Antibody Fv variants against a SET domain-containing protein

The target is a SET domain-containing protein: MVSTLEEIGEVMHGLVQCAKVFVATSSDKGVGVFAACDMNEGEIVERGIVRRLPATFDGNASPYVFTWSEDRTVWAIGSGCSTFYNCSETPNAKMRRDFENDTFEITALRPISKGEELTHVYKSLQWRGCFADLR

The starting Fv, with heavy (HC) and light (LC) chains each numbered sequentially: VH: EVQLVQSGAEVKKPGESLKISCKGSGYTFTDSSIAWVRQMPGKGLEWMGMINLSYDVIRYSPSFQGQVTISADKSITTAYLQWSSLKASDTAMYYCARYDVKSSIPLDYWGQGTLVTVSS VL: DIVMTQTPLSSPVTLGQPASISCRSSQSLVDDEGDTLLSWLQQRPGQPPRLLIYKASNRFSGVPDRFSGSGAGTDFTLKISRVEAEDVGVYYCMQTVQAPYTFGGGTKVEIK

Folding the sequences together gives this model.
Amino acid sequence: MVSTLEEIGEVMHGLVQCAKVFVATSSDKGVGVFAACDMNEGEIVERGIVRRLPATFDGNASPYVFTWSEDRTVWAIGSGCSTFYNCSETPNAKMRRDFENDTFEITALRPISKGEELTHVYKSLQWRGCFADLR
Amino acid sequence: EVQLVQSGAEVKKPGESLKISCKGSGYTFTDSSIAWVRQMPGKGLEWMGMINLSYDVIRYSPSFQGQVTISADKSITTAYLQWSSLKASDTAMYYCARYDVKSSIPLDYWGQGTLVTVSS
Amino acid sequence: DIVMTQTPLSSPVTLGQPASISCRSSQSLVDDEGDTLLSWLQQRPGQPPRLLIYKASNRFSGVPDRFSGSGAGTDFTLKISRVEAEDVGVYYCMQTVQAPYTFGGGTKVEIK
């Protein structure tokens, strides 16, 4: 029997929710993720799920995937807008990963204005070979 | 309490096959990965690869890809390192080590080592 | 591959005196969570390696407080405040930020 969304535990909203952002092009950077509405500090920007990639996939060569285990042996690709956020040394958003449940949340680090580009933590840029040209 | 116990020393000839084992105890085996590390006589440490026992993912160092097989049997909490055809250059000490994935502590406990000697 | 470079190769130390071992990585060891994935291992003569320090500065369970780790980014140091006879052995730094995991070449600490 299929239960309502309210009856499937504490989940009051869908696993993939990305309506507060959209992907658009810029003249100089290719694509980026932009705010569709104003958001407060600490507000959930996007929720999503991931699909784990095969063990043979070389995630170090792809800018569109995430490490998905503490030992960095597992790679995954995320739903929604997750692969299109640009990196920044002064990001306005951060991703929290839940390896056990294969979910993520992106949270605003400060107030975000409608139309503002969202950028995430720059940390993986330093060690992943696919980002060497951006260092 | 956490222990990794490896199979005993091996003396082999070139071309022979070999499978050495690493049995973990005192912890939840599937909350970890098991790495294999080679130490050639008088040399440093080399990471050969690792099996993540939660997700069943195996990673090899490029230097060892296609040279060895890493596997595990979760029902007996045992990881394996296997050669199909040994070479004299495989003479070394081989260690297993645990990556405590749940606590994010890499290579926190090590086995006692398995000395493999390959000579013609 | 991330290259790990240790200095010195050998560190003869008078019993009870401090020792300091350096490790440099060819690139940053900071992961997506902000942790620095640098560990220090000790290998006593005839024994397997033993974890001393993880995440650059965290002492592993059962490791004496005379061992301390420091550093960030690409430059790291292991210090032994007062060397004891049982500290003789080879010390390795290790990165686990990306596969293949790589080790420094080792530093031999010995009593002179």

All structures here are modeled, so every effect on binding is a prediction rather than a measurement.

Trial 1 makes three substitutions in the starting design: HC R59V, LC E33W and LC T96Y. HC Arg59 hydrogen-bonds to the target backbone at Ala55, Phe57 and Thr73, LC Glu33 forms a salt bridge with target Arg97, and LC Thr96 grazes target Arg72. The variant is a poorer predicted binder, so the starting design remains the current lead. No reliable complex emerges, and the three effects cannot be separated.

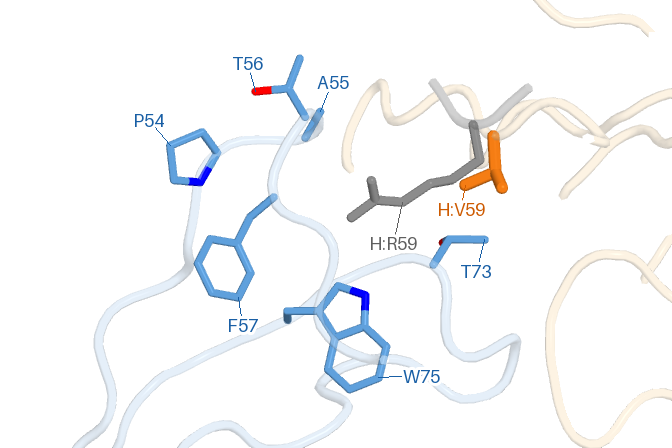
HC R59V near target Ala55, Phe57 and Thr73, with the old side chain gray, the new one orange and target residues blue. The close-ups each come from a single predicted structure, whose polar contacts are dashed; the discussion ignores those that don't recur across predictions.

Trial 2 combines HC V57I, HC S104W and LC Q27I. HC Val57 rests against target Thr73 and Val74, HC Ser104 hydrogen-bonds to target Glu70, and LC Gln27 to the backbone of target Trp127. This combination is inferior by the score. Its placement is uncertain, though trading two polar partners for hydrophobic side chains may be costly.

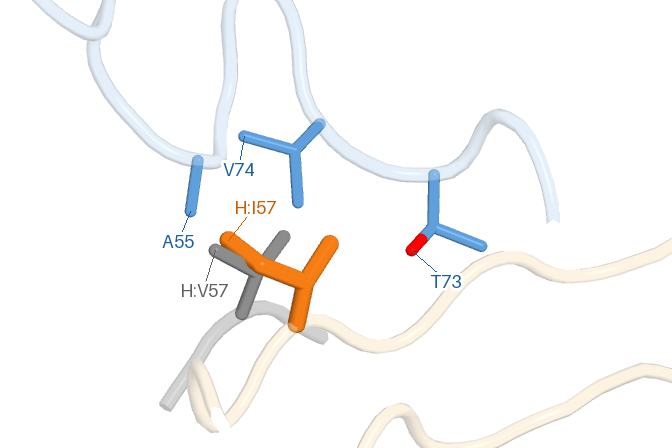
HC V57I beside target Ala55, Thr73 and Val74.

Trial 3 introduces HC S33T, HC V101D and LC L37K. HC Ser33 hydrogen-bonds to target Asp71, HC Val101 lies against target Glu70 and Asp71, and LC Leu37 brushes target Arg72. The result is expected to be a weaker binder. Its contacts are unresolved, but repulsion is plausible, since both new charges would sit near like charges.

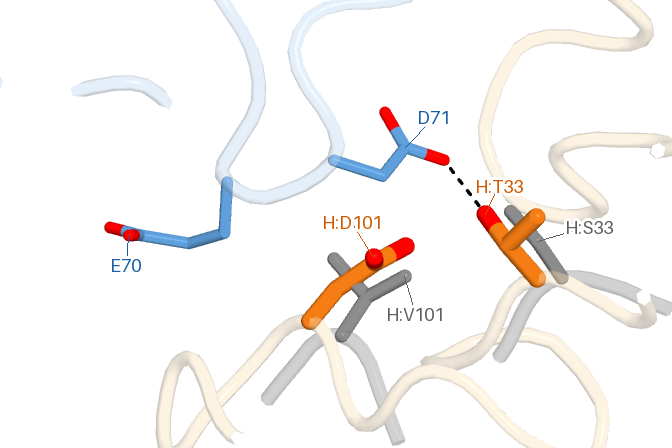
HC V101D and HC S33T with target Glu70 and Asp71.

Trial 4 pairs HC S33K with HC V57I, altering the serine bonded to target Asp71 and the valine against target Thr73 and Val74. By the score, the pair is inferior. The model cannot place it confidently; lysine complements aspartate in charge but may be too long here.

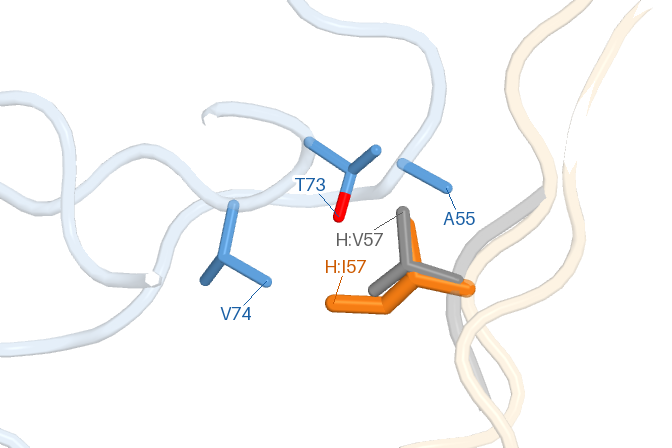
HC V57I, overlaid on the earlier design's pose, near target Thr73 and Val74.

Trial 5 tests LC G34A in CDR-L1, where glycine only just reaches target Lys123. Predicted binding is about the same, and the substitution is not kept. Alanine finds no steady partner, and HC Tyr55 loses contact with target Ser69 at little apparent cost.

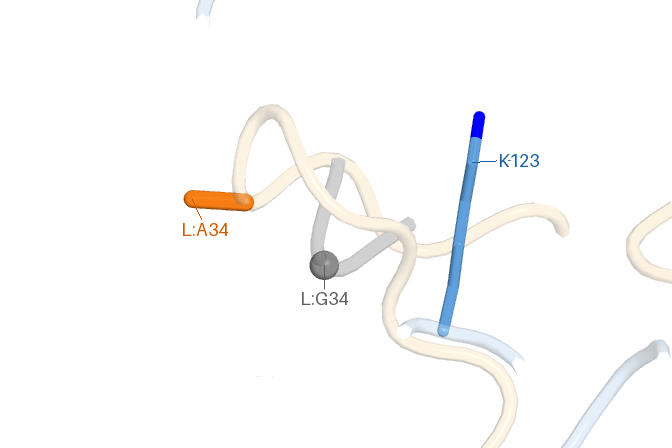
LC G34A near target Lys123.

Trial 6 makes HC S33N alone, replacing the CDR-H1 hydroxyl that bonds to target Asp71. Asparagine gives a poorer predicted binder, with no dependable pose. Together with the threonine and lysine variants, this suggests a site with little room for more than serine.

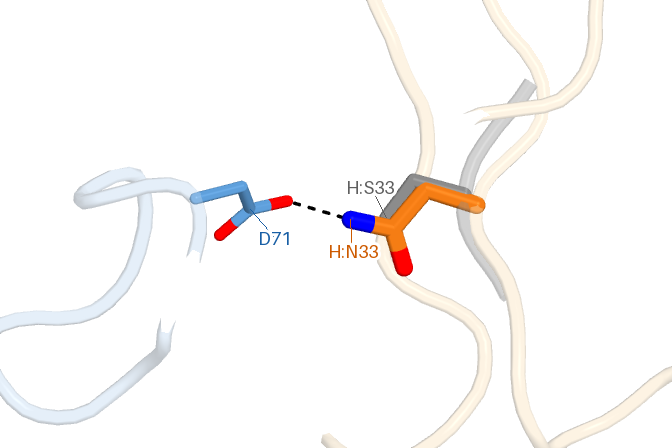
HC S33N beside target Asp71.

Trial 7 puts HC R59I in CDR-H2, removing the arginine that bonds to the backbone of target Ala55, Phe57 and Thr73. The variant is roughly level by the score, and arginine stays. Isoleucine still packs against target Thr73, while the hydrogen bonds disappear, as does the contact of HC Tyr55 with target Ser69. Packing may therefore be enough here, at least in this background.

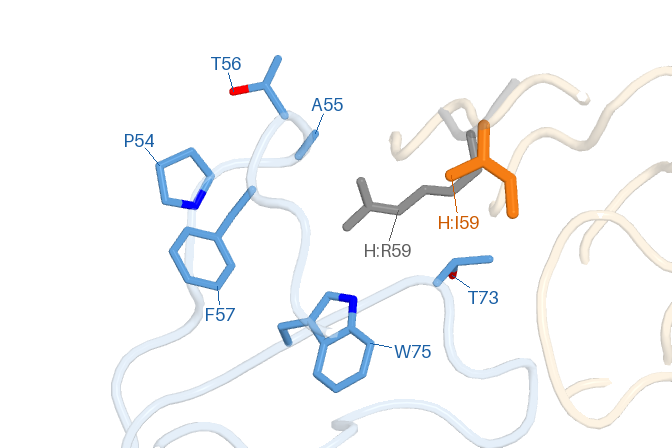
HC R59I with target Ala55, Phe57 and Thr73.

Trial 8 turns to LC D32L in CDR-L1. The aspartate hydrogen-bonds to target Thr67 and forms salt bridges with target Arg72 and Arg97. The variant is expected to be a stronger binder and becomes the current lead. Leucine settles against target Phe66, Arg97 and His120. Their rings and aliphatic atoms probably suit a nonpolar neighbor, whereas a carboxylate pays to shed its water, which can offset even a salt bridge.

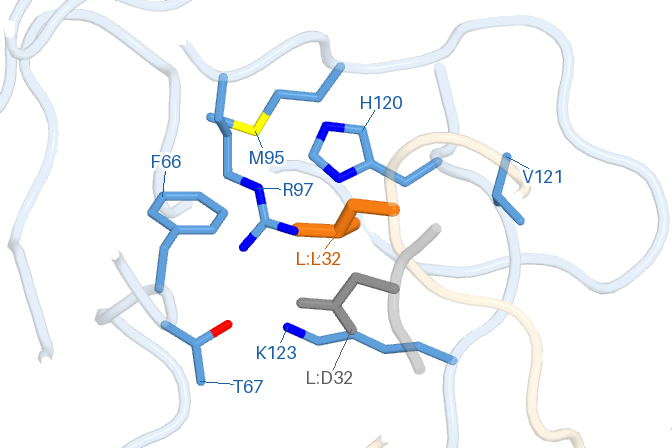
LC D32L among target Phe66, Thr67, Arg97 and His120.

Trial 9 joins HC M50R and HC Y99K. HC Met50 touches target Asp71, while HC Tyr99 lies against target Glu70 and Asp71 and hydrogen-bonds to the Glu70 backbone. This is a far poorer predicted binder than the current lead. No trustworthy pose shows why, but adding positive charge beside an acidic loop is evidently not enough.

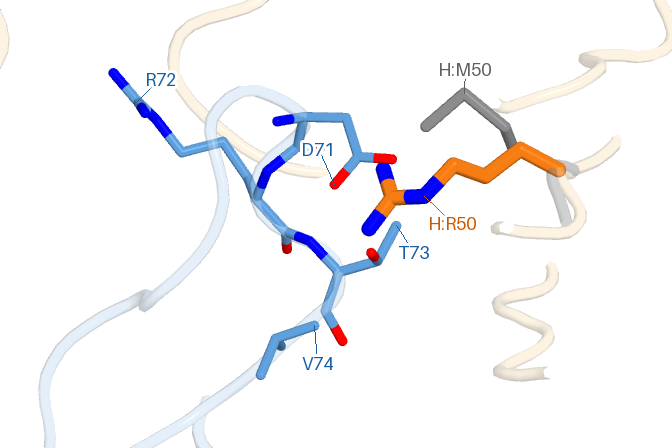
HC M50R, overlaid on the earlier design's pose, near target Asp71, Arg72 and Thr73.

Trial 10 isolates HC Y99K, replacing the CDR-H3 ring that covers target Glu70 and Asp71. It is far inferior by the score, so this substitution does harm without HC M50R. The geometry is uncertain, but a flexible lysine probably cannot reproduce tyrosine's broad surface and well-placed hydroxyl.

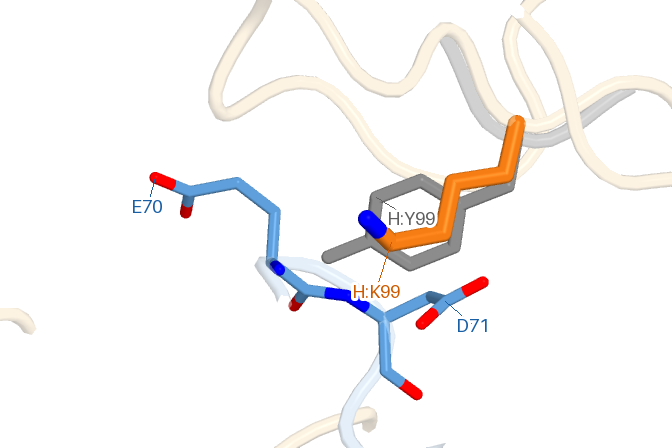
HC Y99K, overlaid on the earlier design's pose, beside target Glu70 and Asp71.

Trial 11 combines HC R59K with LC A99Y. The arginine bonds to the target backbone at Ala55, Phe57 and Thr73, and the CDR-L3 alanine skims target Asn60. A much weaker binder is expected, and its contacts cannot be assigned. Because HC position 59 tolerates isoleucine, crowding by tyrosine is a reasonable suspicion, but neither change is isolated.

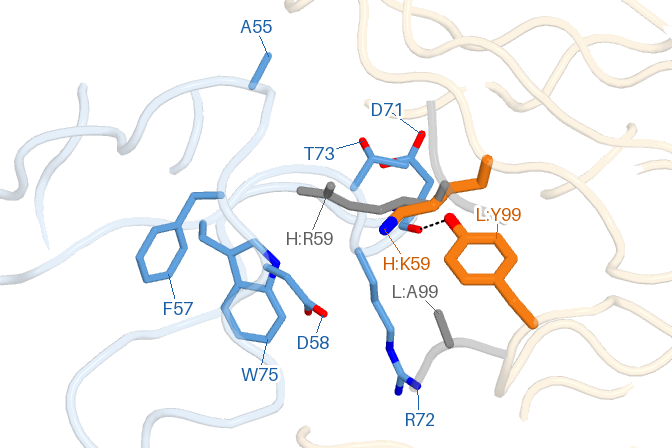
HC R59K and LC A99Y near target Ala55, Phe57, Arg72 and Thr73.

Trial 12 combines HC S54K with LC A99L. The CDR-H2 serine has no steady target partner, and the alanine only skims target Asn60. The pair is superior by the score, and both enter the current lead. HC Lys54 forms a salt bridge with target Glu100, and LC Leu99 rests on target Arg72 and Thr73. Elsewhere, LC Leu32 gains packing with target Met95, and LC Glu33 with target Arg96 and Arg97. The new charge pair, the fuller packing or both may be responsible.

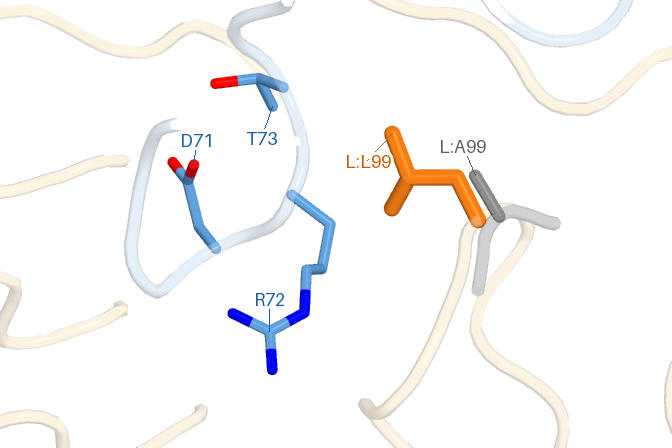
LC A99L beside target Asp71, Arg72 and Thr73.

Trial 13 introduces HC Y55R, LC L37Y and LC T96S. In the current lead, HC Tyr55 hydrogen-bonds to target Arg52 and packs against it and Val74; both LC residues graze target Arg72. The variant is a better predicted binder, and all three substitutions carry forward. HC Arg55 keeps the packing and bonds to the backbone of target Phe99, despite the like charge of target Arg52 nearby. LC Tyr37 hydrogen-bonds to target Glu70 and leans on Arg72, which LC Ser96 still hardly reaches. HC Val101 also gains contact with target Asp71, and LC Asp31 a salt bridge to target Arg97. Tyrosine's dual role could explain the gain, but the credit cannot be divided.

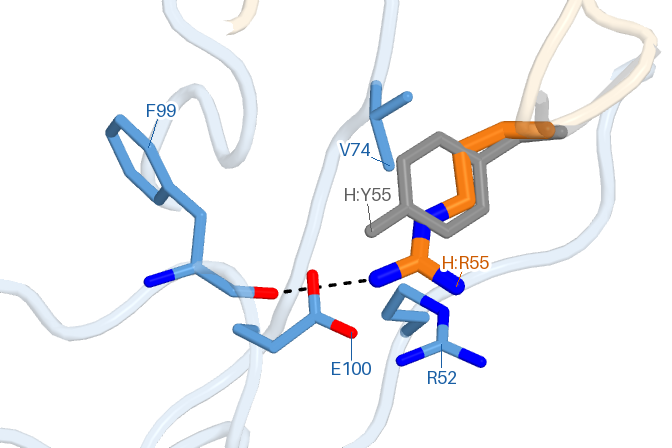
HC Y55R with target Arg52, Val74 and Phe99.

Trial 14 tests LC D31N, neutralizing the CDR-L1 aspartate that pairs with target Arg72 and Arg97. The amide is inferior by the score. Asparagine makes only glancing contact with those arginines and target Val121 and Ser124, and LC Tyr37 loses its packing on target Arg72. Since size hardly changes, the negative charge is probably what matters.

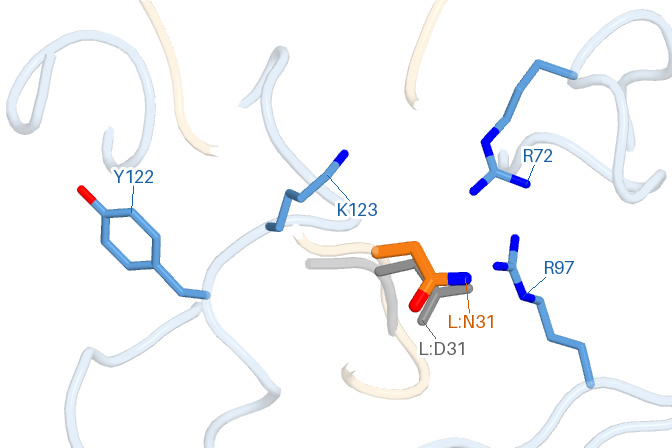
LC D31N near target Arg72 and Arg97.

Trial 15 makes LC L99F, where leucine rests on target Arg72 and Thr73. The variant is expected to be a far weaker binder. Phenylalanine touches the same residues, HC Asn52 gains packing with target Thr73, and the LC Ser96 backbone bonds to target Arg72. However, HC Arg59 loses its bond to target Ala55, and LC Tyr37 its packing on target Arg72. These exchanges hardly explain so large a drop; an aromatic ring may strain the fit, consistent with tyrosine in trial 11.

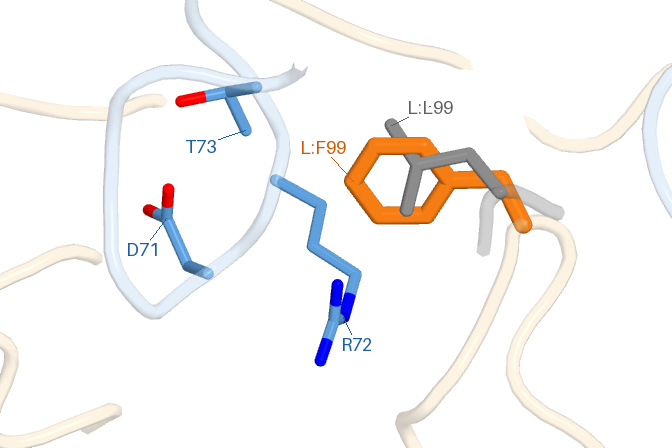
LC L99F beside target Asp71, Arg72 and Thr73.

Trial 16 brings together HC R59N, LC E33V and LC V97D. HC Arg59 bonds to the target backbone as before. LC Glu33 contacts the target strand at Lys94, Arg96 and Arg97, forming a salt bridge with the last, and the LC Val97 backbone bonds to target Arg72. The result is a much poorer predicted binder. LC Asp97 adds a salt bridge to target Arg72, but HC Asn59 retains only packing on target Thr73, and LC Val33 has no stable contact. LC Asp31 loses its bridge to target Arg97, and LC Leu32 its packing on target Phe66 and Arg97. A loosened CDR-L1 may outweigh the added charge pair.

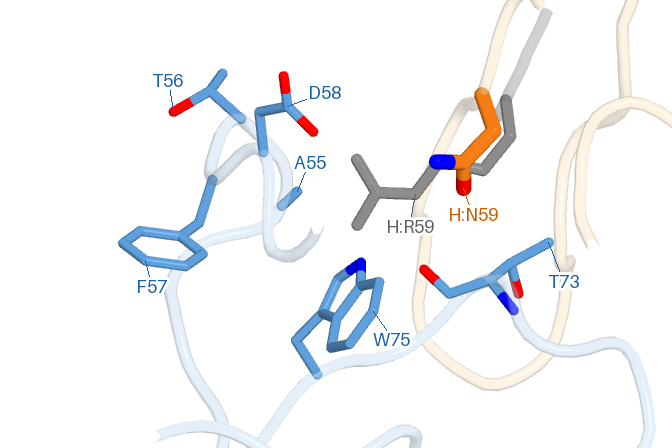
HC R59N with target Ala55, Phe57 and Thr73.

Trial 17 applies HC R55Y, HC Y99K and LC E33Y. HC Arg55 contacts target Arg52, Val74 and Phe99, HC Tyr99 covers target Glu70 and Asp71, and LC Glu33 holds the strand around target Arg97. By the score, this variant is far inferior. HC Tyr55 and Lys99 keep their packing but lack the bonds to the target backbone. LC Tyr33 lies along target Met95 to Arg97 and bonds to their strand's backbone, without a salt bridge. HC Val101 loses target Asp71, and HC Ser104 loses target Glu70. Given trial 10, HC Y99K could account for much of the drop.

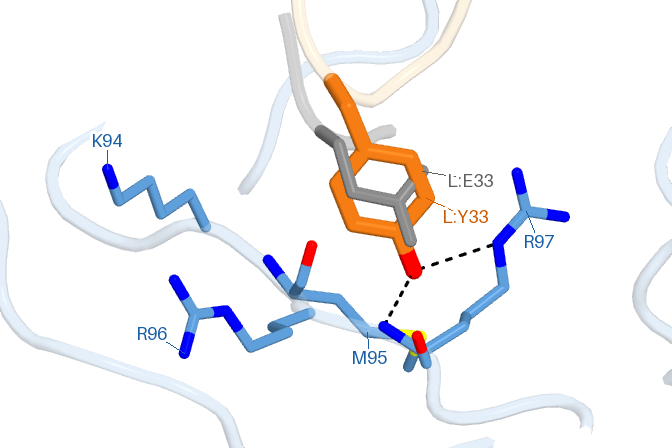
LC E33Y along target Lys94, Met95, Arg96 and Arg97.

The best design overall comes from trial 13 and carries HC S54K and Y55R with LC D32L, L37Y, T96S and A99L. It is a far better predicted binder than the start, although its interface is modeled with only moderate confidence.

Its sequences are: VH: EVQLVQSGAEVKKPGESLKISCKGSGYTFTDSSIAWVRQMPGKGLEWMGMINLKRDVIRYSPSFQGQVTISADKSITTAYLQWSSLKASDTAMYYCARYDVKSSIPLDYWGQGTLVTVSS VL: DIVMTQTPLSSPVTLGQPASISCRSSQSLVDLEGDTYLSWLQQRPGQPPRLLIYKASNRFSGVPDRFSGSGAGTDFTLKISRVEAEDVGVYYCMQSVQLPYTFGGGTKVEIK

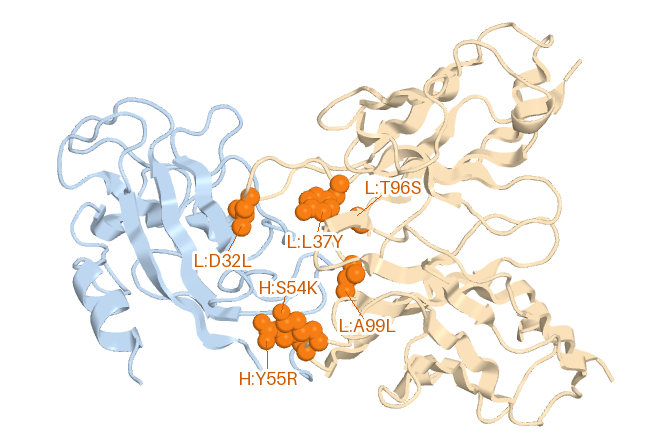
The final complex, with the target pale blue, the binder pale orange and side chains that differ from the start as orange spheres.

The predictions favor a close fit around the target loop from Glu70 to Thr73. HC Ser33 and Tyr99 have the clearest support, as a small hydroxyl and a hydrogen-bonding aromatic. HC Asn52, HC Ser104, LC Tyr37 and LC Tyr101 add hydrogen bonds, while HC Met50, HC Val101 and a medium aliphatic residue at LC position 99 provide packing.

Around target Arg72 and Arg97, the favored CDR-L1 has a negative charge at position 31 and a hydrophobic leucine at 32, facing target Phe66 and His120. Glutamate at LC position 33 and long basic side chains at HC positions 54 and 55 also appear suitable, though tested only in combinations. HC position 59 keeps arginine but accepts isoleucine in the starting background.

The predictions argue against enlarging HC Ser33, replacing HC Tyr99 with lysine, neutralizing LC Asp31 or placing an aromatic ring at LC position 99. On this target, complementary charge seems to help only where the side chain also fits.